The starting design is an antibody Fv set against a bacterial protein containing a methylated-DNA-[protein]-cysteine S-methyltransferase DNA binding domain.

Target: MSIESSPVPLNKTARIEAIIALIPAGRVVSYGQVADLAGLPGRARLVGKVLRETDKVLPWHRVLGAAGTISLPKGSPSFAEQTGRLQREGVVVIGGRVRMKEWQWQPDLAELLFLLPF

Starting Fv: VH: EVQLLESGGGLVQPGGSLRLSCAASGFISRRAAMSWVRQAPGKGLEWVSSINGDGDFTYYADSVKGRFTISRDNSKNTLYLQMNSLRAEDTAVYYCARSLDTYPRGDWGMEVWGQGTTVTVSS VL: QAVLTQPASLSASPGASASLTCTLRSGINVGDYIIYWYQQKPGSPPQYLLRYYSDSNKQQGSGVPSRFSGSKDASANAGILLISGLQSEDEADYYCMIFHNNAQVFGGGTKLTVL

This is the structural model for those sequences.
Amino acid sequence: MSIESSPVPLNKTARIEAIIALIPAGRVVSYGQVADLAGLPGRARLVGKVLRETDKVLPWHRVLGAAGTISLPKGSPSFAEQTGRLQREGVVVIGGRVRMKEWQWQPDLAELLFLLPF
Amino acid sequence: EVQLLESGGGLVQPGGSLRLSCAASGFISRRAAMSWVRQAPGKGLEWVSSINGDGDFTYYADSVKGRFTISRDNSKNTLYLQMNSLRAEDTAVYYCARSLDTYPRGDWGMEVWGQGTTVTVSS
Amino acid sequence: QAVLTQPASLSASPGASASLTCTLRSGINVGDYIIYWYQQKPGSPPQYLLRYYSDSNKQQGSGVPSRFSGSKDASANAGILLISGLQSEDEADYYCMIFHNNAQVFGGGTKLTVL
């Protein structure tokens, strides 16, 4: 018995949004990692564009540059907000940088595939 | 185009309270950071307080911490400033300002300004 | 020492250029900051002109003529507002602003007179 039909393939924006929505509190990802998990390797710039344009409430503060850097001007309110949101989740931020070895999300890929609509 | 209109100013004695409101109208596609900036007669601009689009990050000038509370009601597109323990030095025109937010998480620039509401603290 | 210092006044002739400075105090570096610029005419609220972080991260306010531009002078630790082709309506007070230590900080303002 088929209980549900196959999902309609999501567009690139929706796939990126779905990955970002699953990042756990207290973990971080790079823009490139989001793109890879969304099936869009090499599209890190698209991840940035999606975050700039989305109307959805997403844990945007958990997405960092590849070196663990907050990709916002250091003297901006946005930098302070991202830092503060990470710190509220227990993530150590020093000089605008997070140690990716310690804080990077390492999802179980089998479990992730069951959670994703694509 | 977004338009901002402040209200709630007036004459109040030292130690008194006022609540300022700032109603936003026009096309509003996203929640944006909002701020209060004041200007005493003949003086420059002084930032008072800011709040992010979600309302969960607030900042205050040292001169008003503990006395003023910024808040917002996004269902009414309205910003508030509760001012308690008012002092003579709080006398100013109070402006409401809003980011033209092209990014949901925090361009806190003050790109749209209201016309201001006057608060006078005098005995 | 004030976080931001602006000259109190500046005069320039119509058609000329004016360069308005916003100097950050020692201990902080203009390269780390977005510099916001505002214009205020007598009896009116301030109006947003532009912001500048770098040539790849800047924004012109809606309706602000291209003769207004922002830059930085790293050796002077300063943000710069350049107004070219000065017109009489450019006579106004000009404020810079940065976000610093969880506060939005304005400079003291420069009164620009167009002779």

The prefixes H: and L: mark the heavy and light chains, unprefixed residues are the target's, and numbering is sequential along each chain. All structures and binding outcomes are computational estimates, not measurements.

The light chain and CDR-H3 meet the Pro73–Ser76 loop and the helix beginning at Pro77. CDR-H2 follows that helix from Glu81 to Arg88, while CDR-H1 and CDR-H3 reach another around Arg52. This design is our first lead.

## Variant 1

We change H:phenylalanine 57 to arginine and L:phenylalanine 99 to asparagine. The first ring lies along Glu81, Gly84, Arg85 and Arg88; the second covers Gly75–Pro77 and Ala80.

The predicted consequence for complex formation is a loss. No reliable pose emerges. Lost aromatic packing or repulsion between arginines could be responsible.

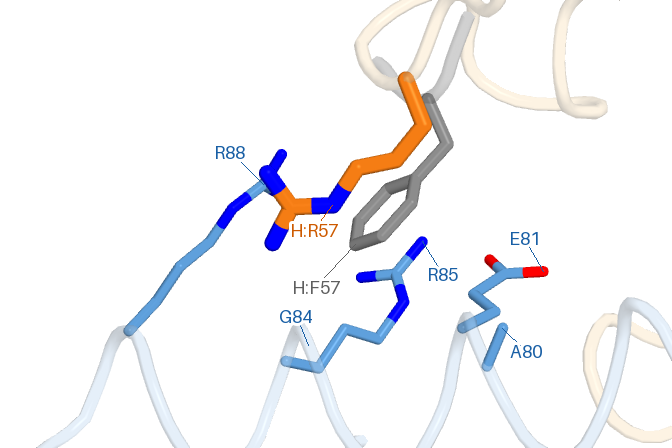
H:Phe57 (gray) to arginine (orange), overlaid on the earlier pose, with target Glu81, Arg85 and Arg88 (blue). Throughout, dashed lines are the polar contacts of just the one model drawn; the text goes by what most predictions agree on, which may be fewer bonds.

## Variant 2

The substitutions are L:tyrosine 33 to glutamate and L:glutamine 104 to phenylalanine. The tyrosine rests on Gly75, and the glutamine grazes Pro77.

Interaction is predicted to be strongly favoured, making this the current lead. L:Phe104 packs against Pro77, while L:Glu33 hardly reaches Gly75. Aromatic faces suit proline rings, a plausible explanation, though neither substitution is tested alone.

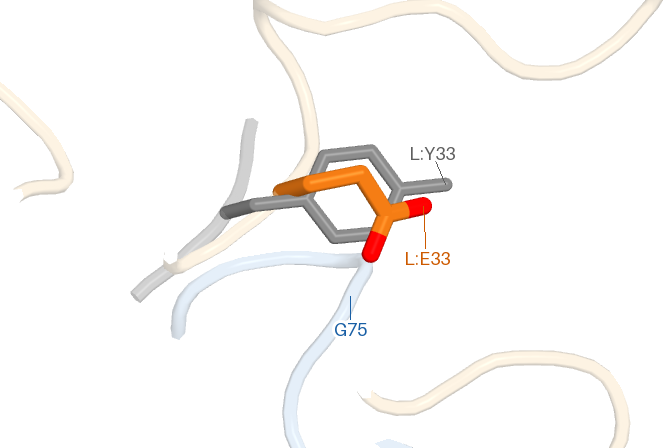
L:Tyr33 to glutamate, beside Gly75.

## Variant 3

We change L:phenylalanine 99 to isoleucine in CDR-L3, where the ring covers Ser76, Pro77 and Ala80.

Binding is expected to be much poorer. The Fv cannot be placed with confidence, suggesting that a branched hydrophobic group cannot replace the flat ring.

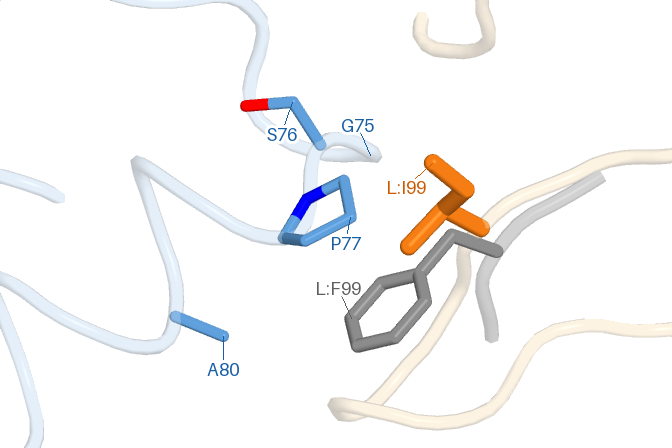
L:Phe99 to isoleucine, overlaid on the earlier pose near Gly75–Pro77 and Ala80.

## Variant 4

This pairs H:tyrosine 59 to histidine with H:glycine 106 to glutamate. The tyrosine touches Pro77 and hydrogen-bonds to the Pro77 and Glu81 backbones; the glycine backbone bonds to Ser78.

The computed result is a loss. H:His59 makes no lasting contact, while H:Glu106 keeps the Ser78 bond. The missing tyrosine contacts may matter, but glutamate could contribute too.

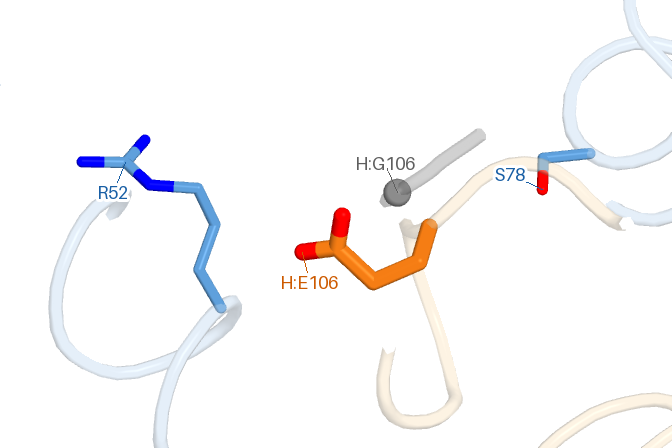
H:Gly106 to glutamate, with Arg52 and Ser78.

## Variant 5

We change H:tryptophan 108 to isoleucine and L:aspartate 32 to threonine. The tryptophan lies against Pro77 and hydrogen-bonds to Ser78; the aspartate bonds to Gly75, backbone to backbone.

Modelled interaction is disfavoured. The Pro77 and Gly75 contacts survive, but isoleucine cannot supply the Ser78 bond, a possible cause. H:Arg105 also loses a bond to Ser71.

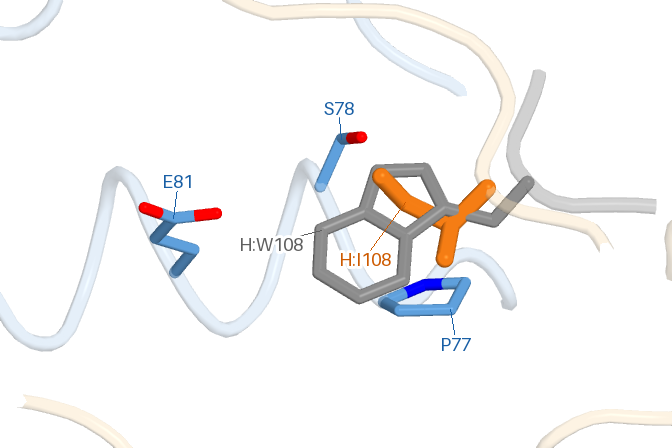
H:Trp108 to isoleucine, with Pro77, Ser78 and Glu81.

## Variant 6

Consider H:arginine 31 to proline with H:threonine 102 to tyrosine. The original residues hydrogen-bond to the backbones of Thr54 and Arg52, respectively.

Binding is expected to be comparable, and the current lead stays. Neither replacement makes a steady contact, so these bonds may contribute little.

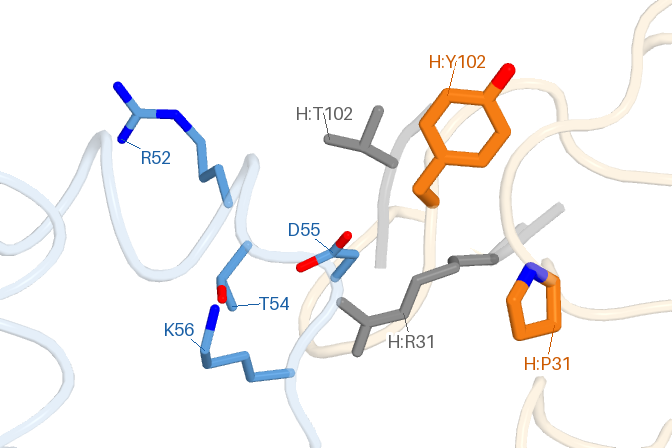
H:Arg31 to proline and H:Thr102 to tyrosine, near Arg52 and Thr54.

## Variant 7

We change H:glycine 53 to arginine and H:arginine 105 to methionine. The glycine has no stable contact. H:Arg105 touches Leu72 and hydrogen-bonds to Tyr31 and the Ser71 backbone.

The prediction is a gain, and both substitutions enter the current lead. H:Arg53 bonds to the Leu51 and Arg52 backbones, while H:Met105 nestles against Tyr31, Trp60 and Leu72. Either could help: arginine suits exposed carbonyls, and methionine suits a hydrophobic patch.

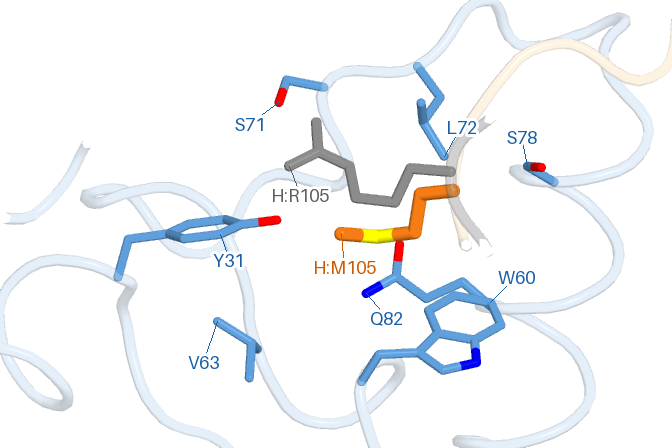
H:Arg105 to methionine, among Tyr31, Trp60, Ser71 and Leu72.

## Variant 8

This combines H:tryptophan 108 to histidine, at the Pro77 and Ser78 contact, with L:aspartate 32 to glutamine, at the Gly75 backbone bond.

Interaction is predicted to be strongly disfavoured. H:His108 still touches Pro77 but bonds to Glu81 instead of Ser78, and H:Tyr59 loses contacts with Pro77 and Glu81. L:Gln32 keeps its bond. Tryptophan again seems important, although losing the aspartate could also matter.

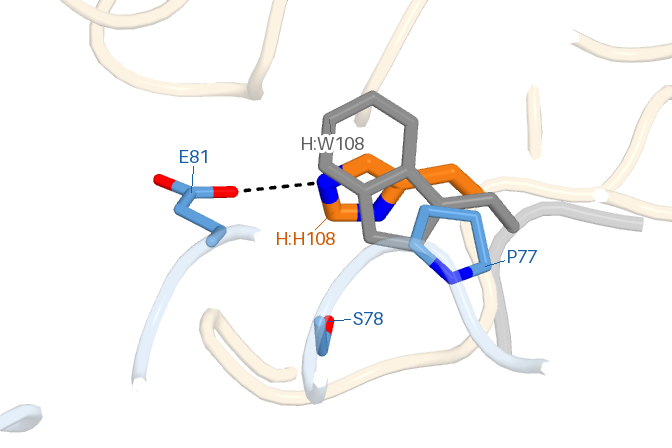
H:Trp108 to histidine, with Pro77, Ser78 and Glu81.

## Variant 9

We change H:arginine 53 to proline and H:glycine 106 to tyrosine. The arginine bonds to the Leu51 and Arg52 backbones, the glycine to Ser78.

Binding is expected to be poorer. H:Tyr106 keeps the bond and adds packing against Leu72 and Pro73, but H:Pro53 disengages and H:Tyr59 leaves Pro77. The losses apparently outweigh the additions.

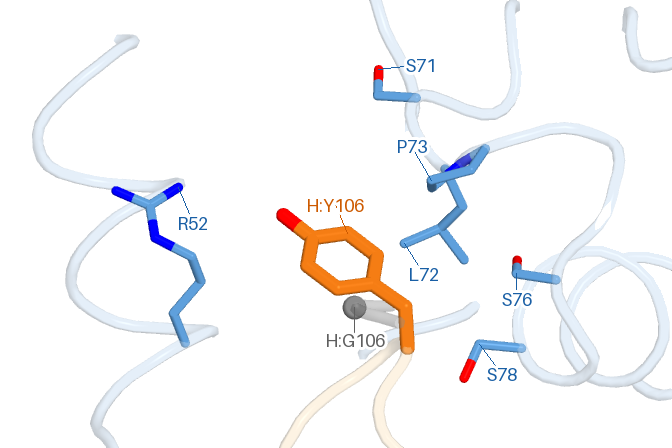
H:Gly106 to tyrosine, near Leu72, Pro73 and Ser78.

## Variant 10

The substitutions are H:aspartate 56 to glutamate and L:phenylalanine 99 to arginine. The aspartate forms a salt bridge with Arg85, close to the like-charged Glu81; the ring covers Gly75–Pro77.

The computed consequence for complex formation is a large loss, with no dependable pose. Replacing the ring with a charge is the likelier cause, given variant 3.

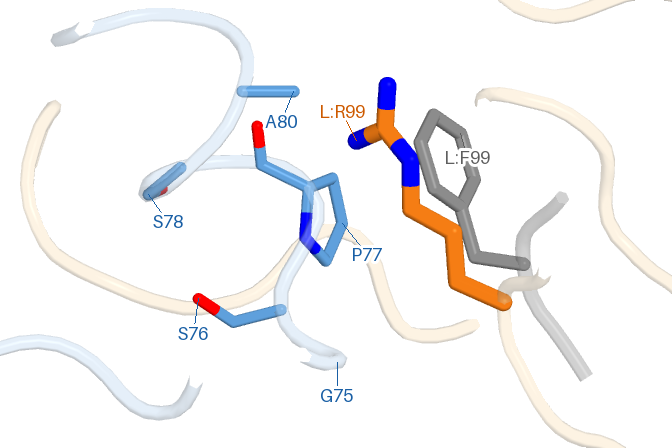
L:Phe99 to arginine, with Gly75–Ser78 and Ala80.

## Variant 11

We change H:aspartate 56 to tyrosine alone, at the CDR-H2 salt bridge to Arg85.

Modelled interaction is disfavoured. Tyrosine lies against Arg85 and Arg88 and hydrogen-bonds to the latter, while H:Asp54 leaves Val57 to pair with Arg85. A small acid seems better suited to this position.

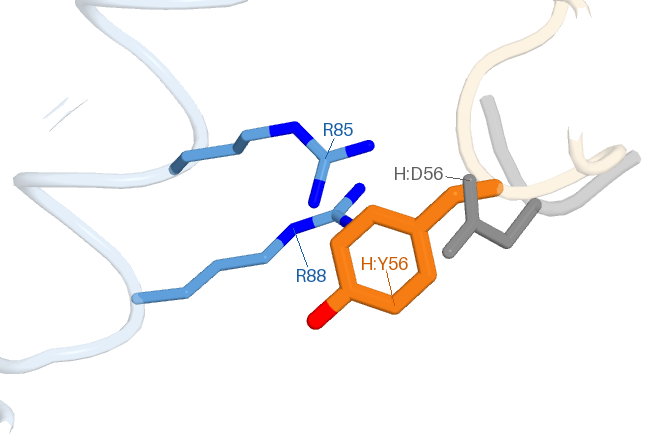
H:Asp56 to tyrosine near Arg85 and Arg88, with the earlier binder overlaid on the new pose.

## Variant 12

Consider H:tyrosine 103 to serine in CDR-H3. The tyrosine hydrogen-bonds to Tyr31 and leans on Leu51 and Arg52.

Binding is expected to be better, and this becomes the current lead. Serine touches Arg52 and bonds to its backbone, while H:Met105 trades Leu72 for Leu51 and a backbone bond to Ser78. Less bulk may let the loop settle more closely.

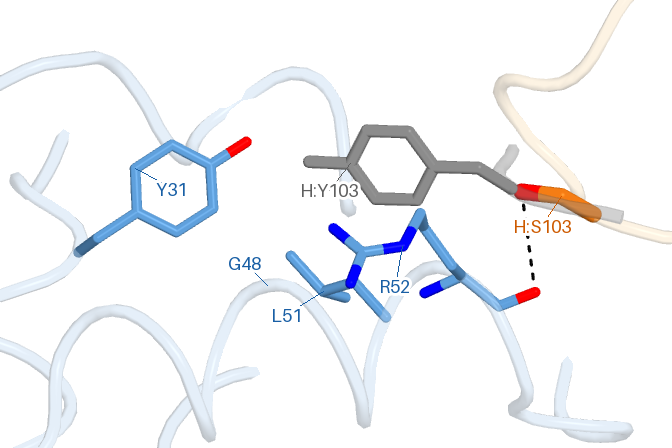
H:Tyr103 to serine, with Tyr31, Leu51 and Arg52.

## Variant 13

We change L:phenylalanine 99 to tyrosine, adding a hydroxyl to the ring over Gly75–Pro77.

The prediction is a large loss. Tyrosine keeps the packing and reaches Ala80, while H:Ser103 loses its Arg52 bond. These contacts hardly explain the size of the effect; burying the hydroxyl may be costly.

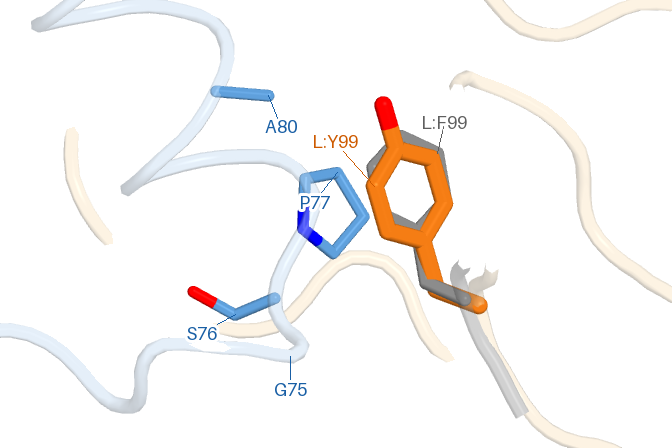
L:Phe99 to tyrosine, with Gly75–Pro77 and Ala80.

## Variant 14

We change H:tyrosine 59 to phenylalanine. The tyrosine rests on Pro77 and Ala80 and bonds to the Pro77 and Glu81 backbones.

Predicted interaction is essentially unaffected, and the current lead stays. The bonds disappear but the packing remains, suggesting that the ring matters more than its hydroxyl.

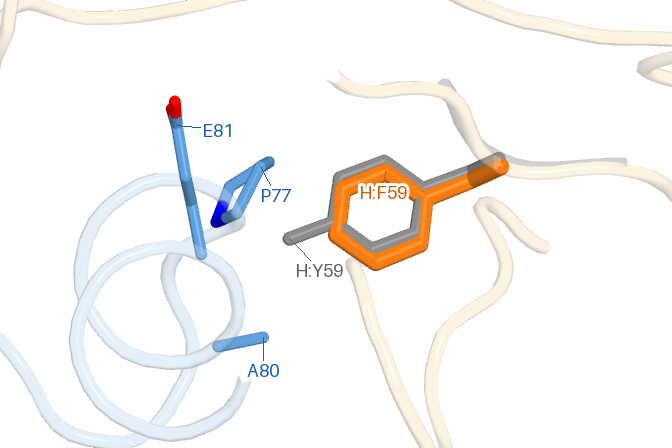
H:Tyr59 to phenylalanine, with Pro77, Ala80 and Glu81.

## Variant 15

This pairs H:arginine 53 to proline with L:glutamate 33 to tyrosine. The arginine now bonds to the Thr54 and Lys56 backbones, and the glutamate skims Gly75.

Binding is expected to be poorer. L:Tyr33 regains its Gly75 packing, but proline cannot donate the arginine's hydrogen bonds. This echoes variant 9, though neither isolates the proline.

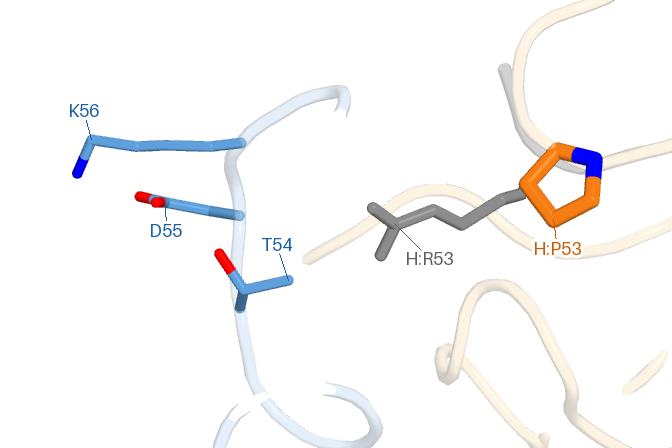
H:Arg53 to proline, beside Thr54–Lys56.

## What the predictions favour

The best design is variant 12, with a confidently modelled interface and far better predicted binding than the start. It carries L:Glu33, L:Phe104, H:Arg53, H:Met105 and H:Ser103.

Its sequence: VH: EVQLLESGGGLVQPGGSLRLSCAASGFISRRAAMSWVRQAPGKGLEWVSSINRDGDFTYYADSVKGRFTISRDNSKNTLYLQMNSLRAEDTAVYYCARSLDTSPMGDWGMEVWGQGTTVTVSS VL: QAVLTQPASLSASPGASASLTCTLRSGINVGDEIIYWYQQKPGSPPQYLLRYYSDSNKQQGSGVPSRFSGSKDASANAGILLISGLQSEDEADYYCMIFHNNAFVFGGGTKLTVL

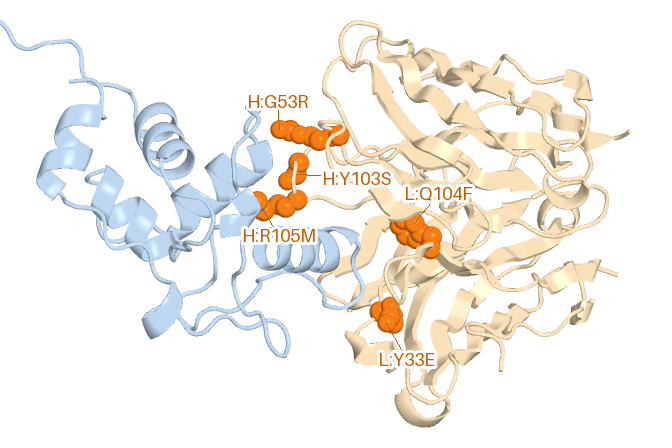
The final complex, with the target pale blue, the binder pale orange and substituted side chains as orange spheres.

The predictions favour aromatic rings around Pro77. The clearest preference is L:Phe99, where even tyrosine is costly. H:Tyr59 can equally be phenylalanine, while support for H:Trp108 and L:Phe104 comes only from paired substitutions.

Near Arg52, they favour small, polar H:Ser103 and, less certainly, H:Arg53 bonding to the target backbone and hydrophobic H:Met105 against Trp60. Beside Arg85, they favour acidic H:Asp56 and probably aromatic H:Phe57.

They discourage replacing L:Phe99 or putting tyrosine in place of H:Asp56 and, more tentatively, shrinking H:Trp108, enlarging H:Gly106 or exchanging H:Arg53 for proline.